Researcher: The target is an N-acetyltransferase from Gammaproteobacteria.

Target sequence: MSSYTLRFVTFDEIYLAKSWGWLNDVEIKKLTNTPDFTQMQQRAFFDSLPRDDYKVWGMECNDFPIGVVGLKKITSSSAEYFGYIGEKNYWGKGLFTSILDFIRLEAKRLDINLIYLNVCSDNQRAIRAYQREGFIVSTQRDDLIEMTMRVA

Starting minibinder: MPATLVSRRYTYEYDEDGNVVGMTAHIELDVEPNDPDENFYVDNEFDDYFEEEYGDEYRRARRRRRRR

Predicted structure:
Amino acid sequence: MSSYTLRFVTFDEIYLAKSWGWLNDVEIKKLTNTPDFTQMQQRAFFDSLPRDDYKVWGMECNDFPIGVVGLKKITSSSAEYFGYIGEKNYWGKGLFTSILDFIRLEAKRLDINLIYLNVCSDNQRAIRAYQREGFIVSTQRDDLIEMTMRVA
Amino acid sequence: MPATLVSRRYTYEYDEDGNVVGMTAHIELDVEPNDPDENFYVDNEFDDYFEEEYGDEYRRARRRRRRR
Repeated sequence: MSSYTLRFVTFDEIYLAKSWGWLNDVEIKKLTNTPDFTQMQQRAFFDSLPRDDYKVWGMECNDFPIGVVGLKKITSSSAEYFGYIGEKNYWGKGLFTSILDFIRLEAKRLDINLIYLNVCSDNQRAIRAYQREGFIVSTQRDDLIEMTMRVA
Repeated sequence: MPATLVSRRYTYEYDEDGNVVGMTAHIELDVEPNDPDENFYVDNEFDDYFEEEYGDEYRRARRRRRRR
């Protein structure tokens, strides 16, 4: 029996520090398509918050920071999903459905009806995971596939 | 080993006007899963800001990362 208590919290200095480590991990950099970056650039990002068209949360599981989730390019009708679990022990543990339930809740609060994402066309594992959760393939541009999910 | 969901339920936090301002997921599984397809990774938190601030250089760097 495994038990997970998953919470969505303010992206604060704790998560800024954790994400430095997560996004400098070679595997996570590749999976998130993250180029090299500096602490100065990361600080500049953090100091730009809050932004009206952008929301970001830390994810906490069993009282431990595990990742980041958010919505970007928020308009009156749509937003783009982003996210990753930085703590590899929490990979493949069935958390994604609840992460997306939170995102659907936030989409309703923002009065938007469409969530989309862009994933590498050769990342079939991620594409299957998104399809299981209700995303459908929309278009392809270059090496990226756009997938969409309607929010009721 | 297949995982069986025992329960998934949500509790909510409310502000003084009754609006939901937080969600907690309580997840119970019979067997600890290791689903390789559940590892969904799309972008990072600063990607949007860097595209705006650094423009084409950042977009090119992201394309190169995808192709490695």

Modeller: All structures and binding outcomes here are computed predictions, not measurements.

Researcher: Tell me whether the binder mutation A25→R affects binding.

Modeller: It seems to: predicted binding weakens. In the binder's second strand, A25 pairs backbone to backbone with target L6. Arginine forms a salt bridge with target E106 but sits near the like-charged R109, and the binder shifts, losing that pairing. The starting design remains our reference.

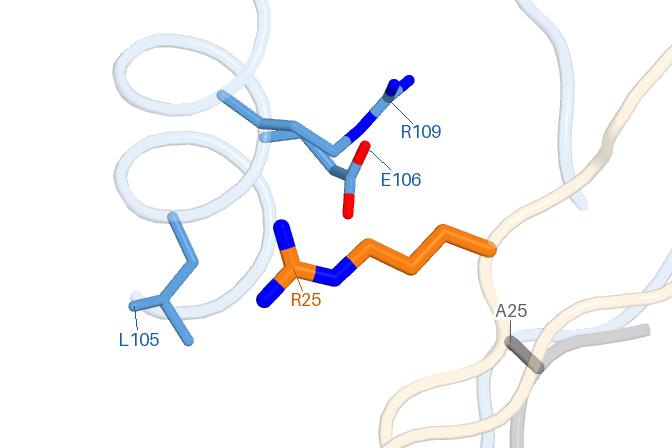
A25→R near target E106 and R109, with the old binder laid onto the new pose, the old side chain gray, the new one orange and target residues blue. Here and below, any dashes link polar atoms that lie close in one sampled model; the discussion ignores those that don't recur across predictions.

Researcher: What consequence do Y10→Q, F40→Y and Y49→V have together?

Modeller: Predicted binding becomes far weaker. In the reference, Y10 hydrogen-bonds to target S98 and D101, F40 nestles against target F96, I99 and Y130, and Y49 lies against the target helix around F45. The variant cannot be placed reliably, so its contacts are unknown and no single mutation takes the blame.

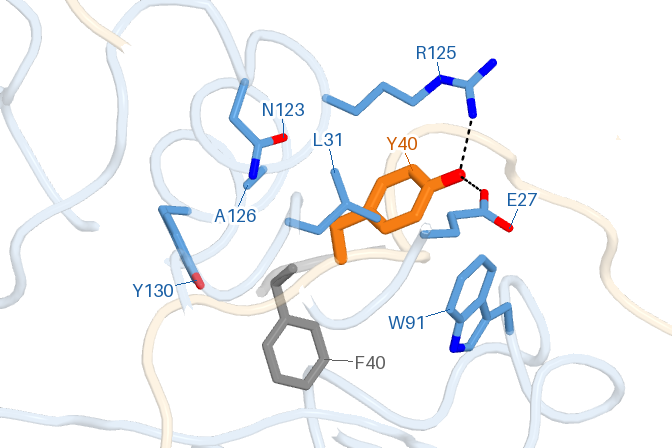
F40→Y, with target L31, W91, R125 and Y130.

Researcher: Is the Y10→F variant expected to keep, gain or lose binding?

Modeller: It is likely to lose some. Without its hydroxyl, this first-strand residue gives up the hydrogen bonds to target S98 and D101 and rests on L105 instead. That suggests a ring alone does not satisfy this polar patch of the target's helix.

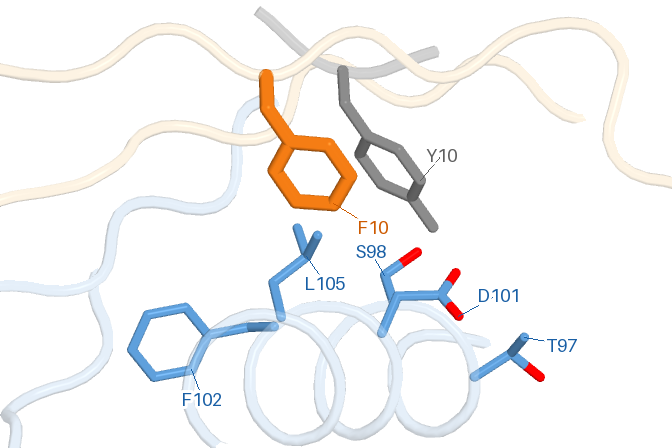
Y10→F, with target S98, D101 and L105.

Researcher: I27→Y: keep or toss, binding-wise?

Modeller: Toss; modelled binding worsens. Binder I27 pairs with the backbone of target Y4, which tyrosine only grazes. Neighbouring backbone bonds to target S2 and L6 also disappear, so the larger ring may pry the paired strands apart.

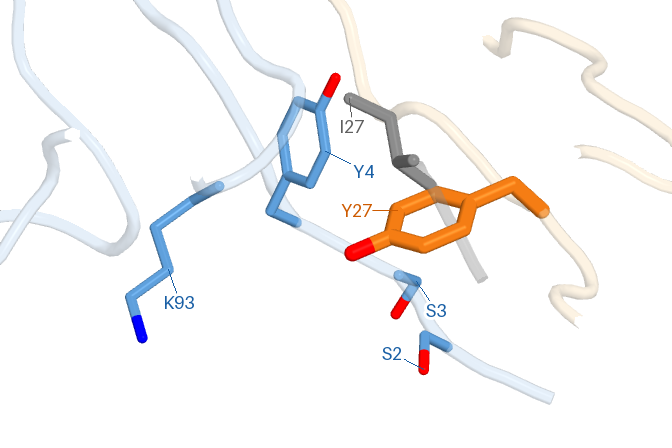
I27→Y near target S2, S3 and Y4, with the old binder laid onto the new pose.

Researcher: Does P33→S leave binding intact?

Modeller: Yes, essentially untouched in the prediction. The loop proline leans on target K93 and hydrogen-bonds to it through the backbone, while serine only brushes it. New packing elsewhere, including binder I27 against target L95, may compensate. The reference keeps proline.

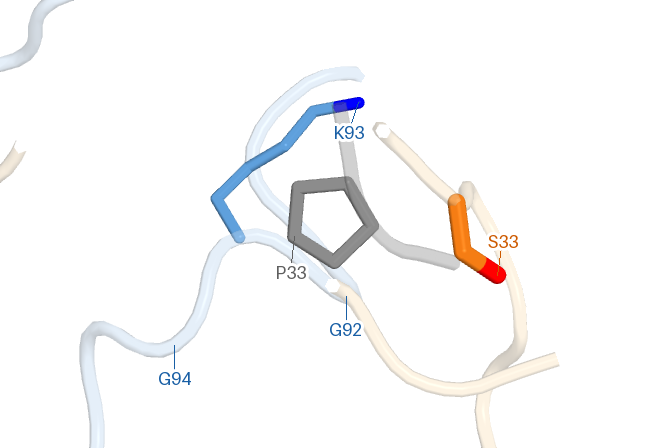
P33→S beside target G92, K93 and G94.

Researcher: Do E28→Q, D37→S and E45→Q improve binding?

Modeller: No, they are predicted to be roughly neutral. Position 28 hardly meets the target either way, and S37 drops the salt bridges to target R128 and R132. Q45 keeps hydrogen bonds to target Y54 and Y84 but loses the one to S19. The contacts don't explain why these losses cost so little. None of the mutations is retained.

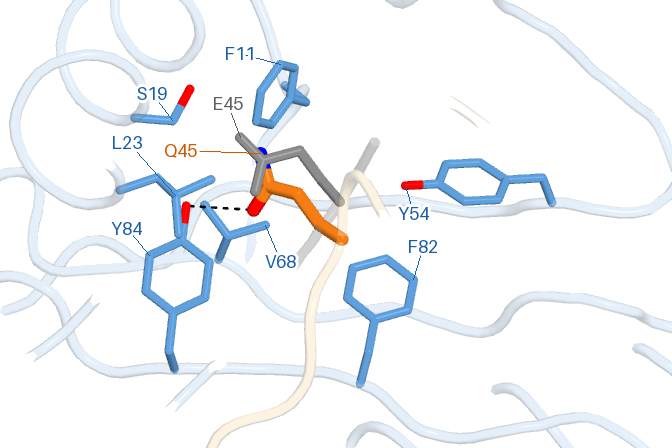
E45→Q among target S19, Y54, F82 and Y84.

Researcher: Tell me whether R8→N, D37→W and R66→Q affect binding.

Modeller: They seem to: computed binding weakens. Binder N8 still bonds to target S98 but no longer reaches G94 or T97. W37 trades its salt bridges for contact with target L31, and Q66 loses the salt bridge to target D143. Any of these could contribute.

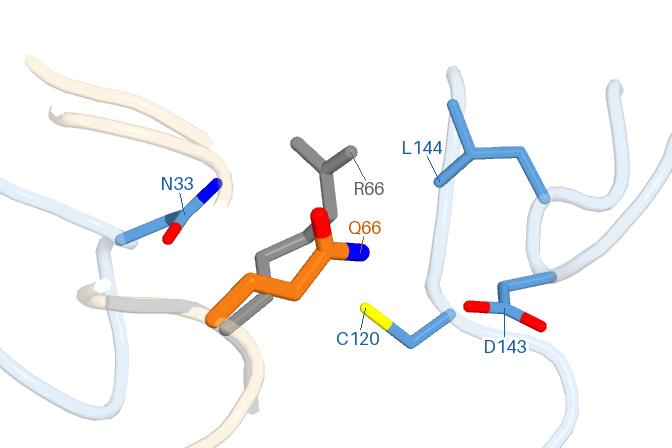
R66→Q, with target N33, C120, D143 and L144.

Researcher: What consequence does F50→M have?

Modeller: Predicted binding becomes stronger, and this variant becomes the reference. In the binder's first helix, phenylalanine touches target F37 and Q41, whereas methionine touches only Q41. A flexible side chain may fit more comfortably, but the contacts don't account for the gain.

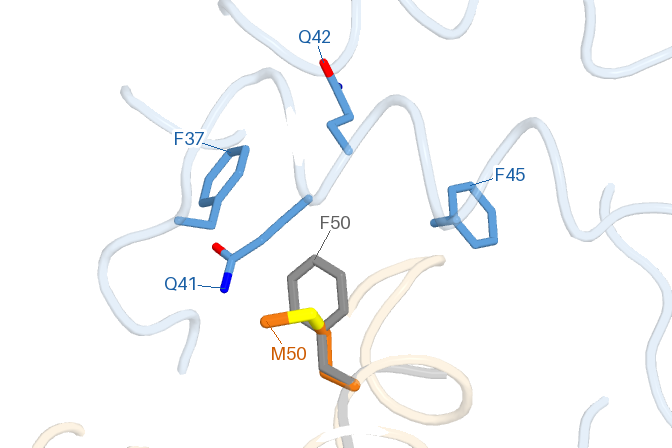
F50→M near target F37 and Q41.

Researcher: Should I expect Y10→A to keep, gain or lose binding?

Modeller: Expect a loss. Alanine makes no lasting contact where tyrosine packs against and hydrogen-bonds to target S98 and D101. Together with the phenylalanine result, this suggests the position needs both reach and a polar tip.

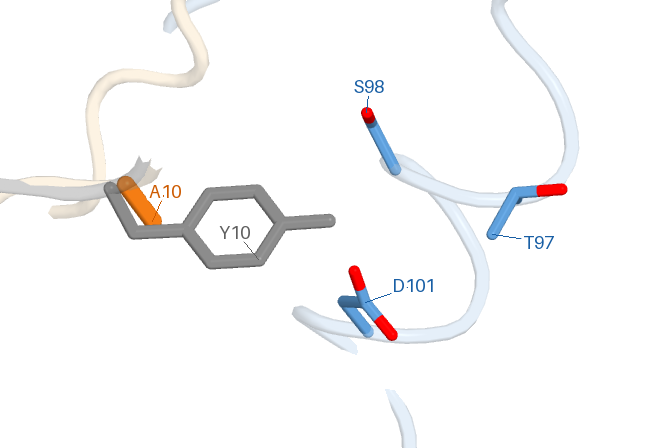
Y10→A, with target T97, S98 and D101.

Researcher: N39→F: keep or toss?

Modeller: Either; predicted binding is unaffected, so asparagine stays. In the current reference, this loop residue touches target R125 and bonds to the backbone of A126. Phenylalanine exchanges that bond for packing against target W91, apparently an even trade.

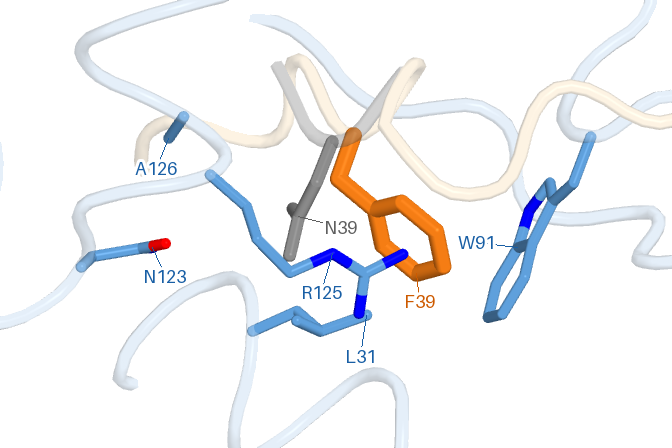
N39→F near target W91, R125 and A126.

Researcher: Does F40→L leave binding intact?

Modeller: Yes, modelled binding is about the same. Phenylalanine sits among target I85, F96, I99 and Y130. Leucine retains only the F96 packing and the backbone's hydrogen bond to Y130, so a smaller hydrophobic residue seems sufficient. The reference keeps F40.

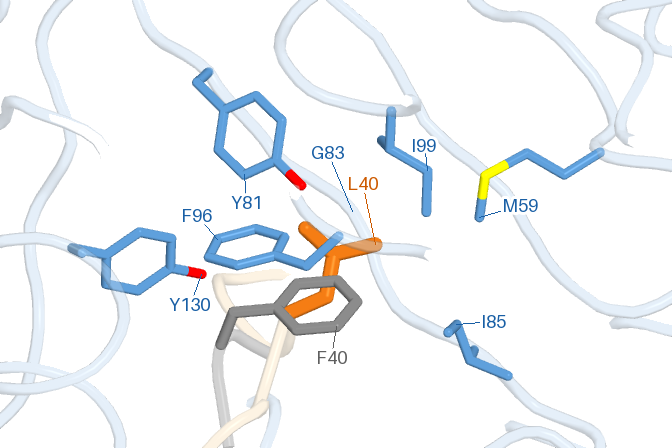
F40→L, with target I85, F96, I99 and Y130.

Researcher: Does Y41→S improve binding?

Modeller: Yes, it is predicted to, and it joins the reference. Serine keeps this loop position against target L31 and Y84, while giving up tyrosine's contact with target I85 and hydrogen bond to W91. Those losses don't explain a gain; perhaps the ring crowds the loop.

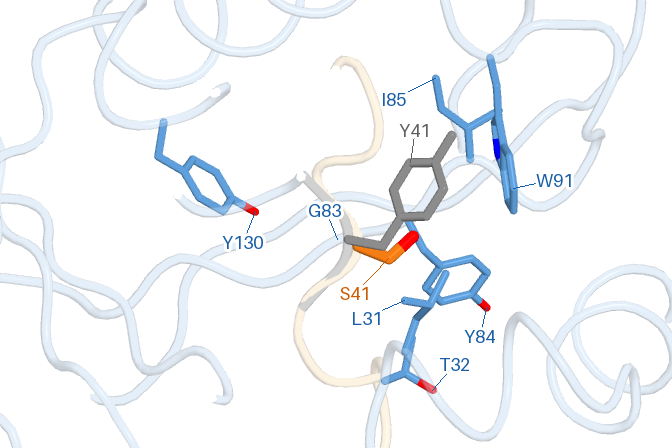
Y41→S, with target L31, Y84, I85 and W91.

Researcher: Tell me whether L29→W affects binding.

Modeller: It seems to: predicted binding improves, and W29 is carried forward. Like leucine, tryptophan pairs with the backbone of target S2 and lies against Y4, but it also reaches target G94. Its broad ring may help secure the end of the binder's second strand.

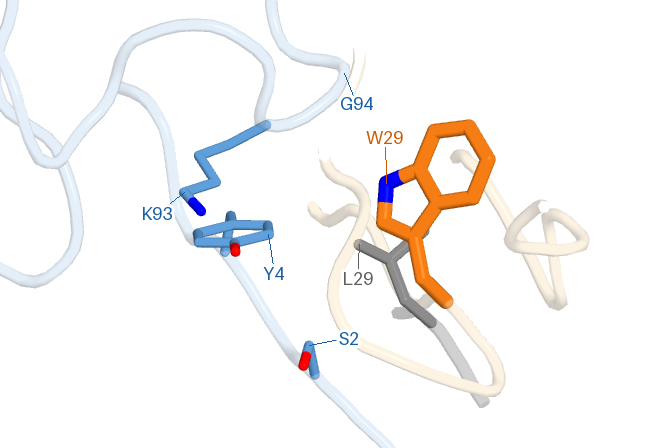
L29→W beside target S2, Y4, K93 and G94.

Researcher: What consequence does N39→F have on this newer reference?

Modeller: None to speak of in the prediction, and it is again left out. Here asparagine only skims the target around W91 and R125, and phenylalanine is just as loosely placed near target F96, A129 and Y130. Neither seems to contribute much.

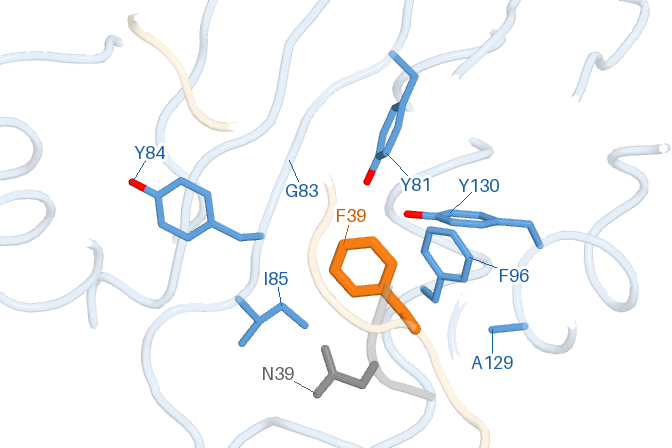
N39→F, with target F96, A129 and Y130.

Researcher: Is a variant with E32→D, V42→I and R65→Q expected to keep, gain or lose binding?

Modeller: It is likely to gain, and becomes the reference. The shorter D32 keeps the salt bridge to target K93 and adds side-chain hydrogen bonds to S2 and Y4. I42 holds the backbone bond to target G83, leaving Y130 but adding contact with Y81, F82, L117 and N118. In the binder's second helix, Q65 stays against target N33 and T34 while removing a positive charge near K29. Each could help, but this variant cannot separate them.

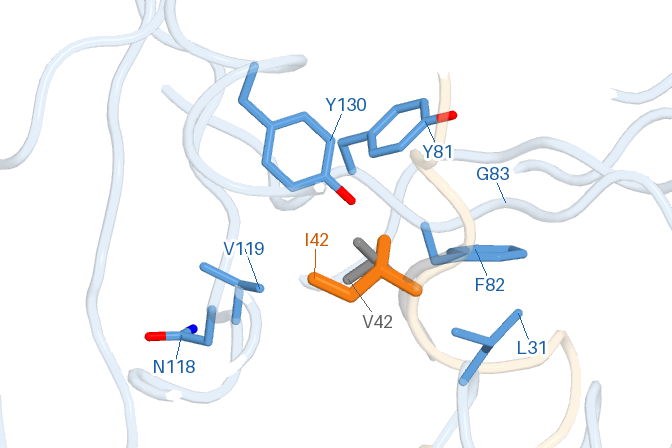
V42→I among target Y81, F82, G83 and V119.

Researcher: Y10→N, E38→Q and R66→N: keep or toss?

Modeller: Toss; computed binding worsens. Binder N10 retains only a hydrogen bond to target D101, and N66 loses the salt bridge to target D143. Binder E38 hydrogen-bonds along the target backbone from G92 to F96, where a helix begins and a negative charge is generally welcome. Neutral glutamine loses those bonds, though its share of the damage is unknown.

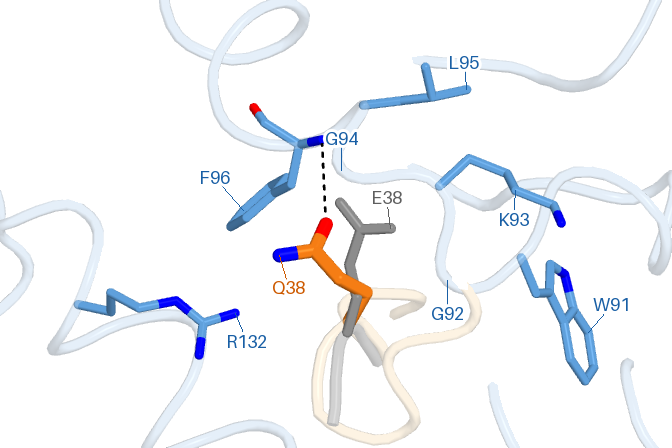
E38→Q beside the target stretch from G92 to F96.

Researcher: Does reverting with I42→V leave binding intact?

Modeller: Yes, predicted binding hardly moves, and I42 stays. Valine keeps the bond to target G83 and contact with Y81, shedding the other packing. The earlier gain therefore probably owes more to E32→D, R65→Q or both.

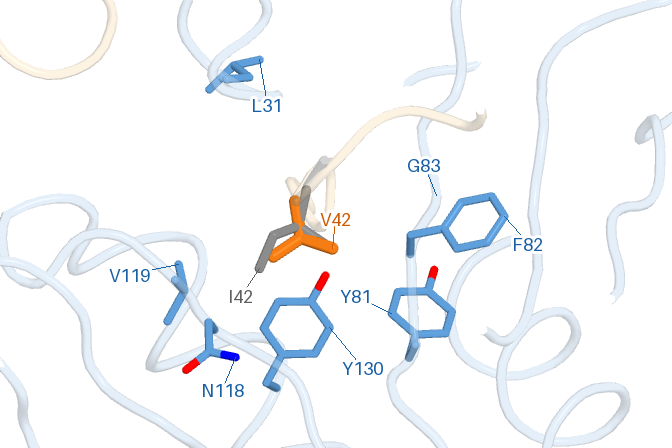
I42→V, with target Y81, F82, G83 and V119.

Researcher: Does A61→Y improve binding?

Modeller: No, it makes predicted binding worse. Both residues rest on target P35 from the binder's second helix, and tyrosine adds a hydrogen bond to the backbone of target D36. However, binder S41, I42 and E45 lose contact with target L31, N118 and V68 respectively, so the bulk may unsettle the binder's long loop.

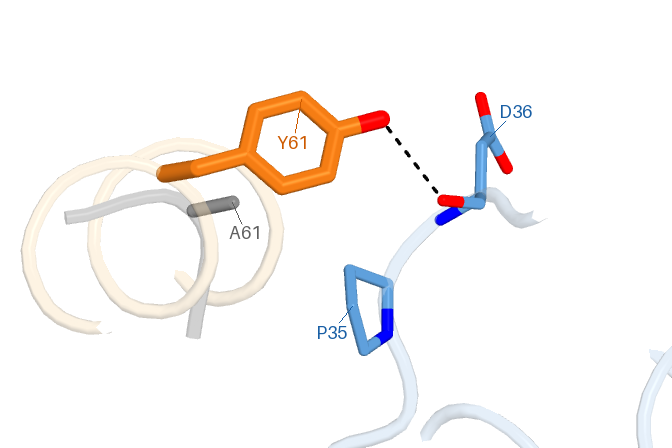
A61→Y beside target P35 and D36.

Researcher: Which design comes out best overall?

Modeller: The one carrying L29→W, E32→D, Y41→S, V42→I, F50→M and R65→Q. It is predicted to bind far better than the start, with a confidently modelled interface.

Final sequence: MPATLVSRRYTYEYDEDGNVVGMTAHIEWDVDPNDPDENFSIDNEFDDYMEEEYGDEYRRARRRQRRR

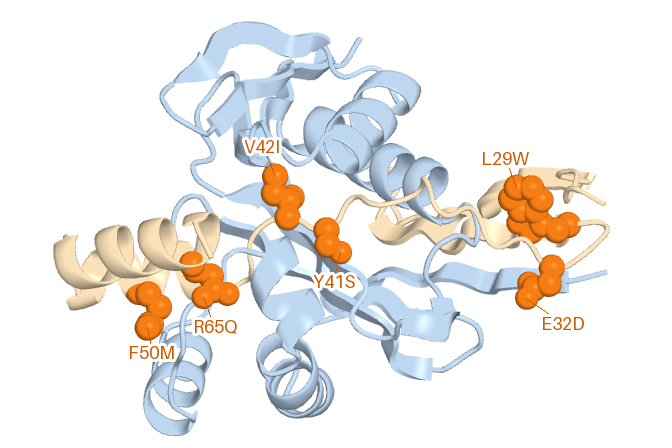
The final complex, with the target pale blue, the binder pale orange and side chains that differ from the start as orange spheres.

Researcher: What does this target want from a binder?

Modeller: The predictions favor a strand paired with target S2, Y4 and L6, carrying a small residue at binder position 25, isoleucine at 27 and tryptophan at 29. Beside it, they favor tyrosine at 10, whose hydroxyl reaches target S98 and D101.

In the binder's long loop, they favor serine over tyrosine at 41, and accept phenylalanine or leucine at 40 and valine or isoleucine at 42. Positions 33 and 39 tolerate the replacements tried. In the helices, methionine is preferred at 50 and alanine at 61. Binder D32, E38, Q65 and R66 look well suited to their polar surroundings, though that evidence comes only from combined mutations.

The predictions disfavor arginine at 25, tyrosine at 27 or 61, and losing the hydroxyl at 10. An added contact seems worth little here if it disturbs the strand pairing or the seating of the loop.